Shaping a nanobody against a bacterial glutathione transferase

A methionine sits in a loop near the start of this bacterial glutathione transferase, just after a histidine and a proline. Together with nearby strand and helix residues and the end of the chain, it formed the site for a 115-residue nanobody. The structures and outcomes described here all came from computation, and none was checked in the laboratory.

Target sequence: MKIYGHPMSTCTRKVLTVLAEKGQEAQFVLVDLMKGAHKQPEHLARHPFGVIPVLEDEDFTLYESRAIMRYLDHKLPGAPLTPTELRARALMDQWLSVEQSYFATPAVKIVFQRVFLPMQGKPGDEAIVDASKAEVSKALDVIEKALAGHEYLAGSSYSLADISWMPYLQCLVVSKLGDLITDRPNVGAWWKRISERPAWVKVSS

Starting nanobody: QLQLVESGGGLVQAGGSMRLSCAASRNIEYVDVGWHRQAPGKQRELVAKILIDETDYADSVKGRFTISRDNTKNTVYLQMNSLKVEDTAVYYCAAFNSGRVKEYWGQGTQVTVSS

Numbering runs sequentially along each chain, without an antibody scheme. At the start, the binder's first recognition loop, CDR1, laid Tyr30 against target Pro7, Leu16 and Phe28, while its Glu29 formed a salt bridge with target Lys202. CDR2 covered the target's strand residues Phe28 and Leu30. CDR3 reached from that loop methionine, Met8, to the target's last residue, Ser205.

1. L51M was tried in CDR2, and predicted binding dropped sharply. Leu51 had rested against target Leu30, whereas the methionine variant could not be placed reliably on the target. Both side chains are hydrophobic, so leucine's branched, less flexible shape may have mattered as well as its greasiness.

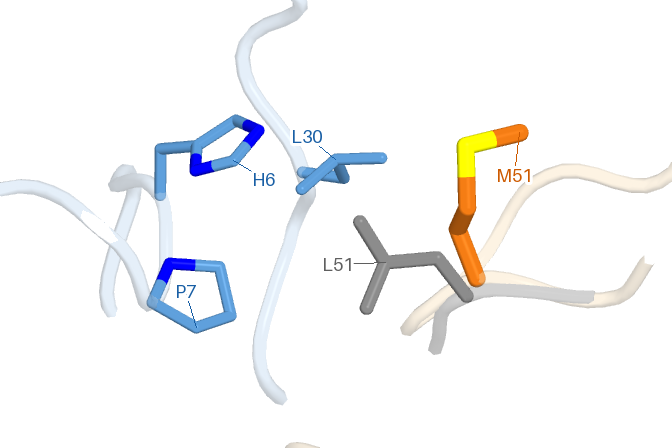
L51M overlaid on the earlier pose, with the old side chain gray, the new one orange, and target His6, Pro7 and Leu30 blue. In every panel, a dashed line is a polar contact in that particular model; the discussion ignores those that don't recur across predictions.

2. According to the prediction, the L51R variant bound far worse than the best design so far, still the starting nanobody. No trustworthy arrangement of the complex emerged. Arginine is long and charged, which probably made it a poor substitute for leucine beside the nonpolar target Leu30.

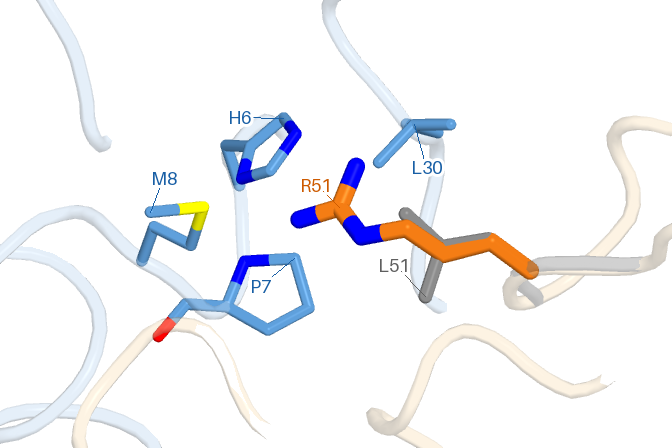
L51R overlaid on the earlier pose, near target His6, Pro7, Met8 and Leu30.

3. With S98F in CDR3, the modelled binder appeared to outbind the best design so far, and the mutation was carried forward. Serine and phenylalanine both lay against target Met8. The partner was unchanged, but an aromatic ring plausibly offered methionine a broader nonpolar surface than the small, polar serine had.

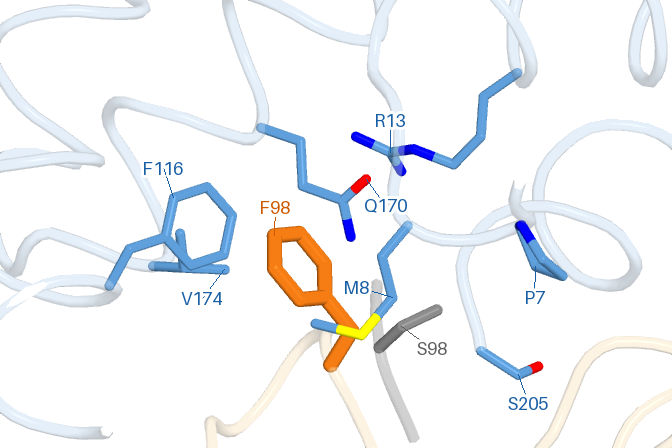
S98F among target residues including Pro7, Met8, Arg13 and Gln170.

4. Upon Y30I in CDR1, the complex was predicted to form much less readily. Tyr30 had been touching target Pro7, Leu16 and Val203, and the isoleucine variant found no convincing position. The tyrosine ring linked a loop to helical parts of the target, a span that the shorter isoleucine probably could not cover.

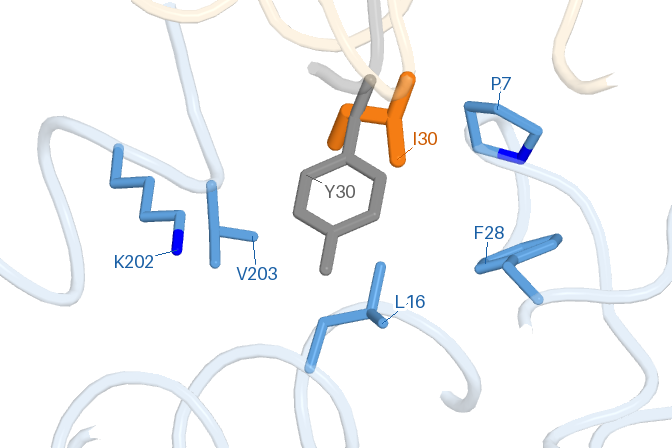
Y30I with target Pro7, Leu16, Phe28, Lys202 and Val203.

5. The CDR3 mutation F96M was examined, and computed binding was diminished by it. Phe96 had leaned on target Met119, while Met96 kept no consistent contact with the target. A flat, rigid ring may have held that contact more easily than a flexible chain could.

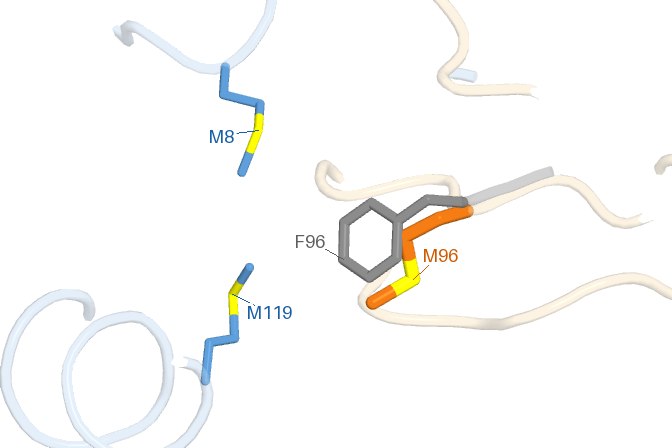
F96M beside target Met8 and Met119.

6. Per the model, G99Y in CDR3 probably impaired recognition of the target. Gly99 had only grazed target Gln170, Val174 and Ser204. Tyrosine hydrogen-bonded to the backbone of target Met8 and pressed against Met8, Val111 and Val115, but binder Phe96 lost its contact with target Met119. Making room for the ring may have cost more than the new contacts returned.

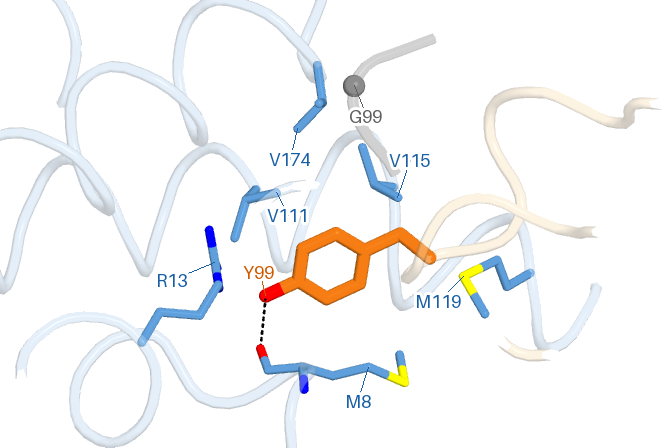
G99Y, with the old binder overlaid on the new pose, near target Met8, Val111, Val115 and Met119.

7. R100T was tried in CDR3, and predicted binding rose, so it joined S98F in the best design so far. Arg100 had lacked a stable partner, whereas threonine settled against target Ser205. In CDR1, binder Arg26 also gained a hydrogen bond to that serine's backbone. A compact side chain seemed to suit the end of the target chain better than a long, mobile one.

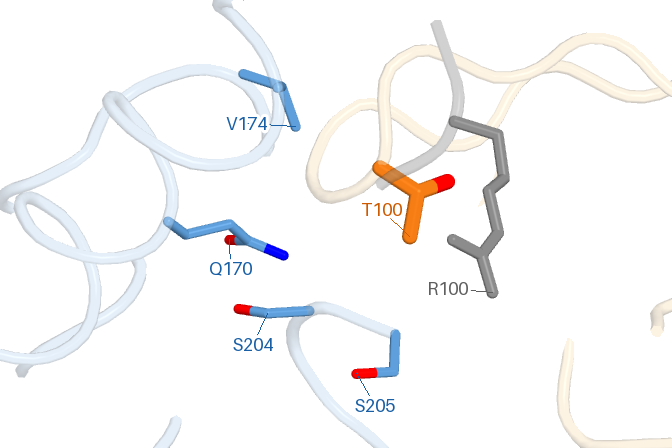
R100T with target Gln170, Val174, Ser204 and Ser205.

8. The G99W variant was predicted to bind far worse than the best design so far. Glycine's backbone had been hydrogen-bonded to target Gln170. Tryptophan instead bonded to the backbone of target Pro7 and touched Met8, Thr10, Arg13, Gln170, Cys171 and Val174. Other contacts shifted too: binder Arg26 lost its bond to target Ser205, and binder Glu54 approached target Asp32, another negative charge. The bulky ring probably won its contacts by disturbing the wider fit.

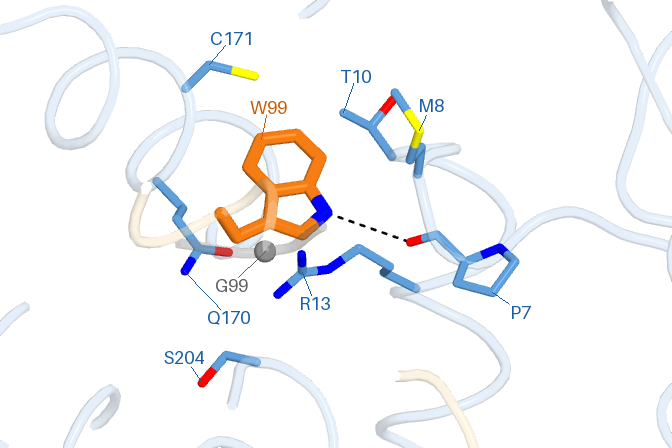
G99W among target Pro7, Met8, Thr10, Arg13, Gln170 and Cys171.

9. With R26Y in CDR1, the binder appeared in the model to underperform the best design so far. Arginine's hydrogen bond to the backbone of target Ser205 gave way to a glancing touch from tyrosine, and binder Leu51 lost contact with target Pro7. Arginine's reach and hydrogen-bond donors were likely better suited to the target's backbone here.

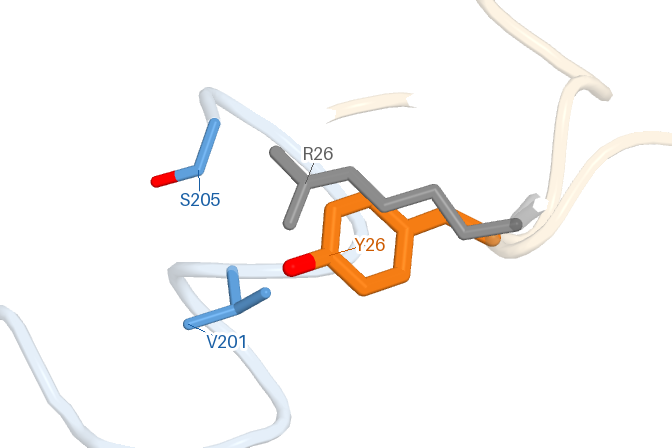
R26Y beside target Val201 and Ser205.

10. Upon F98T, the computed complex formed far less readily. By this stage Phe98 covered target His6, Pro7 and Met8, and threonine retained only Met8. Binder Gly99 gained a backbone hydrogen bond with target Ser204, but binder Arg26 and Thr100 both let go of Ser205. Like the original serine, threonine was probably too small and polar to cover the target loop.

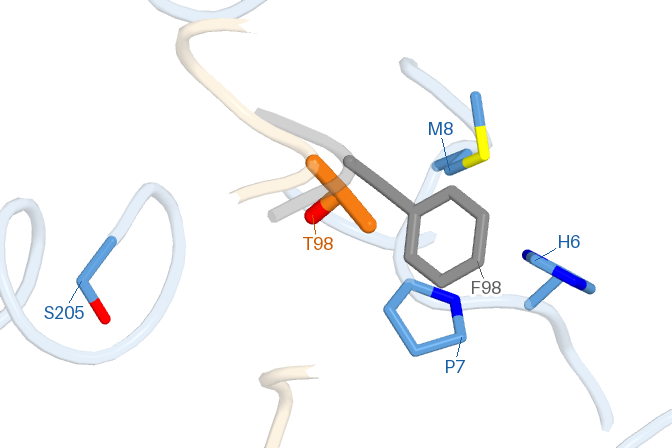
F98T with target His6, Pro7, Met8 and Ser205.

11. G99H was examined, and it greatly diminished predicted binding. In place of glycine's backbone bond to target Gln170, histidine hydrogen-bonded to target Arg13 and lay against Arg13, Gln170, Trp200 and Ser204. Meanwhile, binder Arg26 and Thr100 lost target Ser205, and binder Leu51 lost target Pro7. As with tyrosine and tryptophan, a ring here seemed to make local contacts at the expense of others.

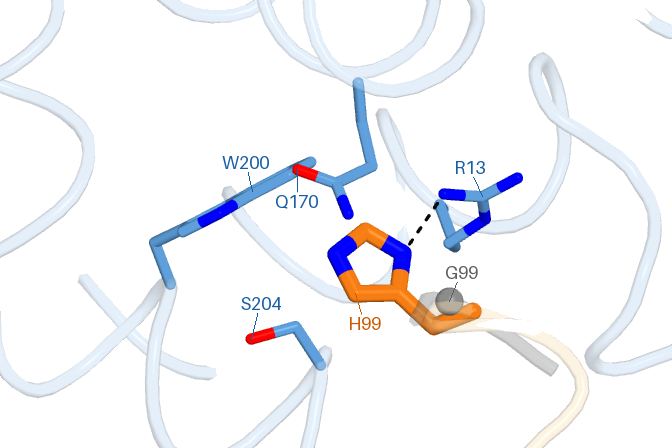
G99H among target Arg13, Gln170, Trp200 and Ser204.

12. Per the model, F98I probably weakened recognition. Isoleucine kept phenylalanine's contacts with target Pro7 and Met8 but missed His6. Binder Arg26 and Asn97 lost their hydrogen bonds to target Ser205, and Gly99 switched its bond from target Gln170 to Ser204. The penalty was milder than with threonine, suggesting that hydrophobicity helped but did not replace the breadth of a ring.

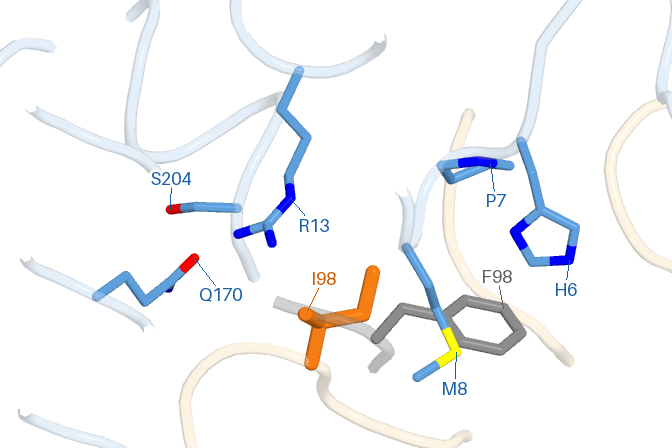
F98I near target His6, Pro7, Met8, Gln170 and Ser204.

13. I52L was tried in CDR2, and modelled binding fell steeply. Leucine preserved isoleucine's contact with target Phe28 and added Pro7. However, binder Arg26 and Thr100 lost target Ser205, and binder Glu29 came close to the similarly charged target Glu25. Because leucine and isoleucine are isomers, the result pointed to side-chain shape, which may have influenced how the whole nanobody sat.

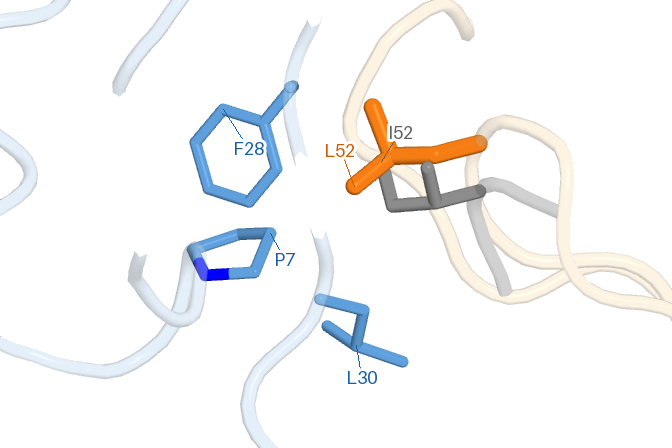
I52L beside target Pro7, Phe28 and Leu30.

14. According to the prediction, the L51Q variant bound much more weakly than the best design so far. Leu51 had been nestled against target Pro7 and Leu30, and glutamine left the binder without a dependable placement. Taken with methionine and arginine, this suggested that long, flexible side chains suited the spot poorly, whether nonpolar, charged or polar.

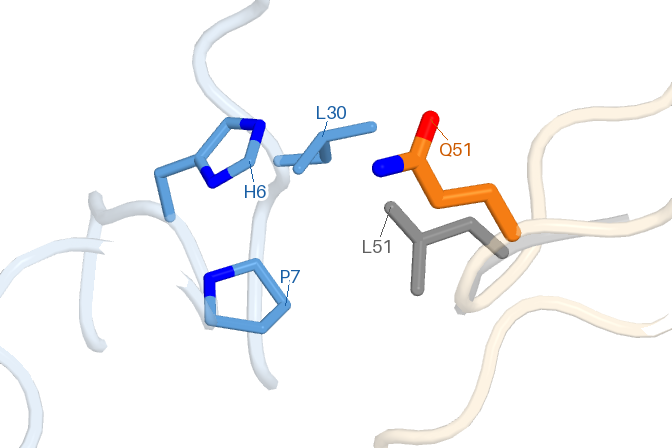
L51Q with target His6, Pro7 and Leu30.

15. With V101Y in CDR3, the binder appeared roughly to match the best design so far in predicted binding, and valine was retained. Tyrosine kept valine's contacts with target Val115 and Val174 and added Met119, while binder Glu29 drew near the negative target Glu25. This hydrophobic helical patch seemed to have room for a larger residue without rewarding it.

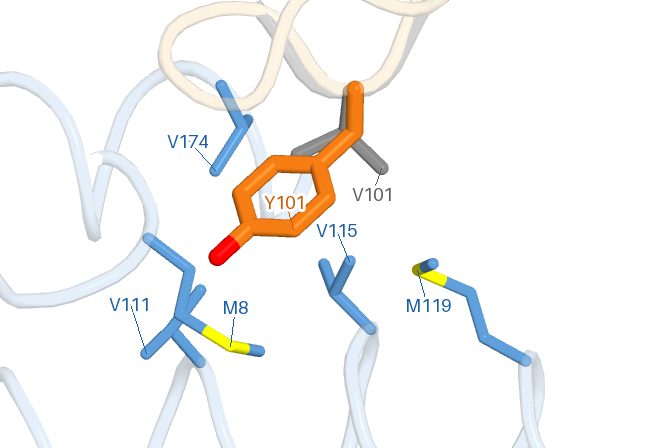
V101Y among target residues including Val115, Met119 and Val174.

16. Upon I52V, the complex was expected to form far less readily. Valine still touched target Phe28, as isoleucine had, although binder Arg26 lost its hydrogen bond to target Ser205. Removing one carbon may have loosened the fit, but the contacts did not fully explain so large a drop.

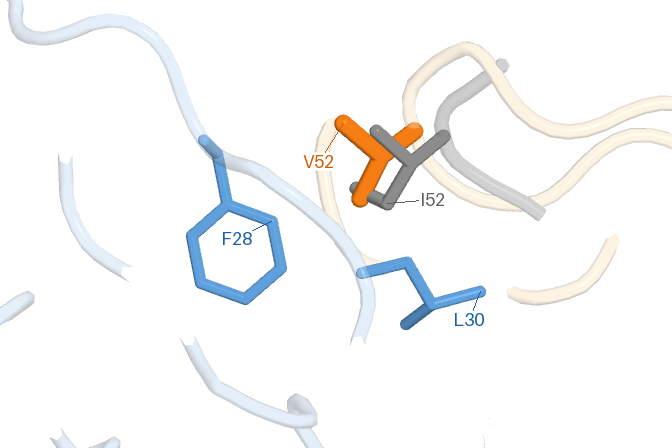
I52V beside target Phe28 and Leu30.

17. The CDR1 mutation V31F was examined, and it enhanced predicted binding and was kept. Val31 had made no lasting contact with the target, and phenylalanine only brushed target Ser205. Binder Arg26, however, gained a hydrogen bond to the backbone of target Val201. The benefit may have been indirect, with the larger side chain helping to position CDR1.

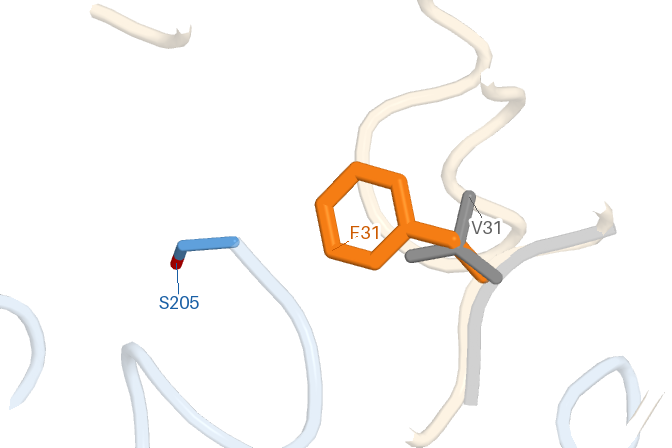
V31F beside target Ser205.

The best design overall combined S98F, R100T and V31F. Its predicted binding was far better than that of the starting nanobody, and its interface was modelled with confidence.

Final nanobody: QLQLVESGGGLVQAGGSMRLSCAASRNIEYFDVGWHRQAPGKQRELVAKILIDETDYADSVKGRFTISRDNTKNTVYLQMNSLKVEDTAVYYCAAFNFGTVKEYWGQGTQVTVSS

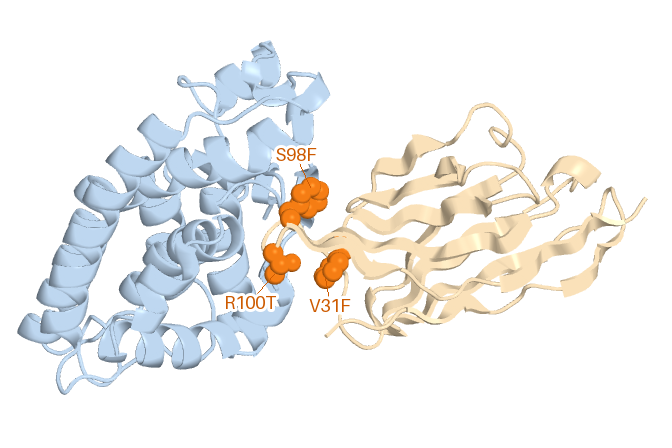
The whole final complex, with the target pale blue, the binder pale orange, and side chains that differ from the start as orange spheres.

Against this target, the predictions favored closely fitted hydrophobic side chains around the His6, Pro7 and Met8 loop and the nearby strand. Binder position 98 did best with a phenylalanine covering that loop, and position 30 with a tyrosine bridging target Pro7, Leu16 and Val203. In CDR2, the preference was specifically for Leu51 and Ile52 over target Leu30 and Phe28, where even conservative mutations carried large predicted penalties. Binder position 101 accepted either valine or tyrosine. Phenylalanine was preferred to methionine at 96, although it had no steady contact in the final complex.

Toward the end of the target chain, the predictions favored a compact threonine at binder position 100, phenylalanine at 31, and an arginine at 26 able to reach the backbone of target Val201 and Ser205. The final model also retained binder Asn97's hydrogen bond to target Ser205 and binder Glu29's salt bridge to target Lys202, though neither position was varied. The changes to avoid, by these predictions, were removing the rings at binder positions 30, 96 and 98, reshaping 51 or 52, and replacing Gly99 with a bulky ring. Every ring tried at 99 touched more of the target than glycine did, yet each was predicted to weaken binding.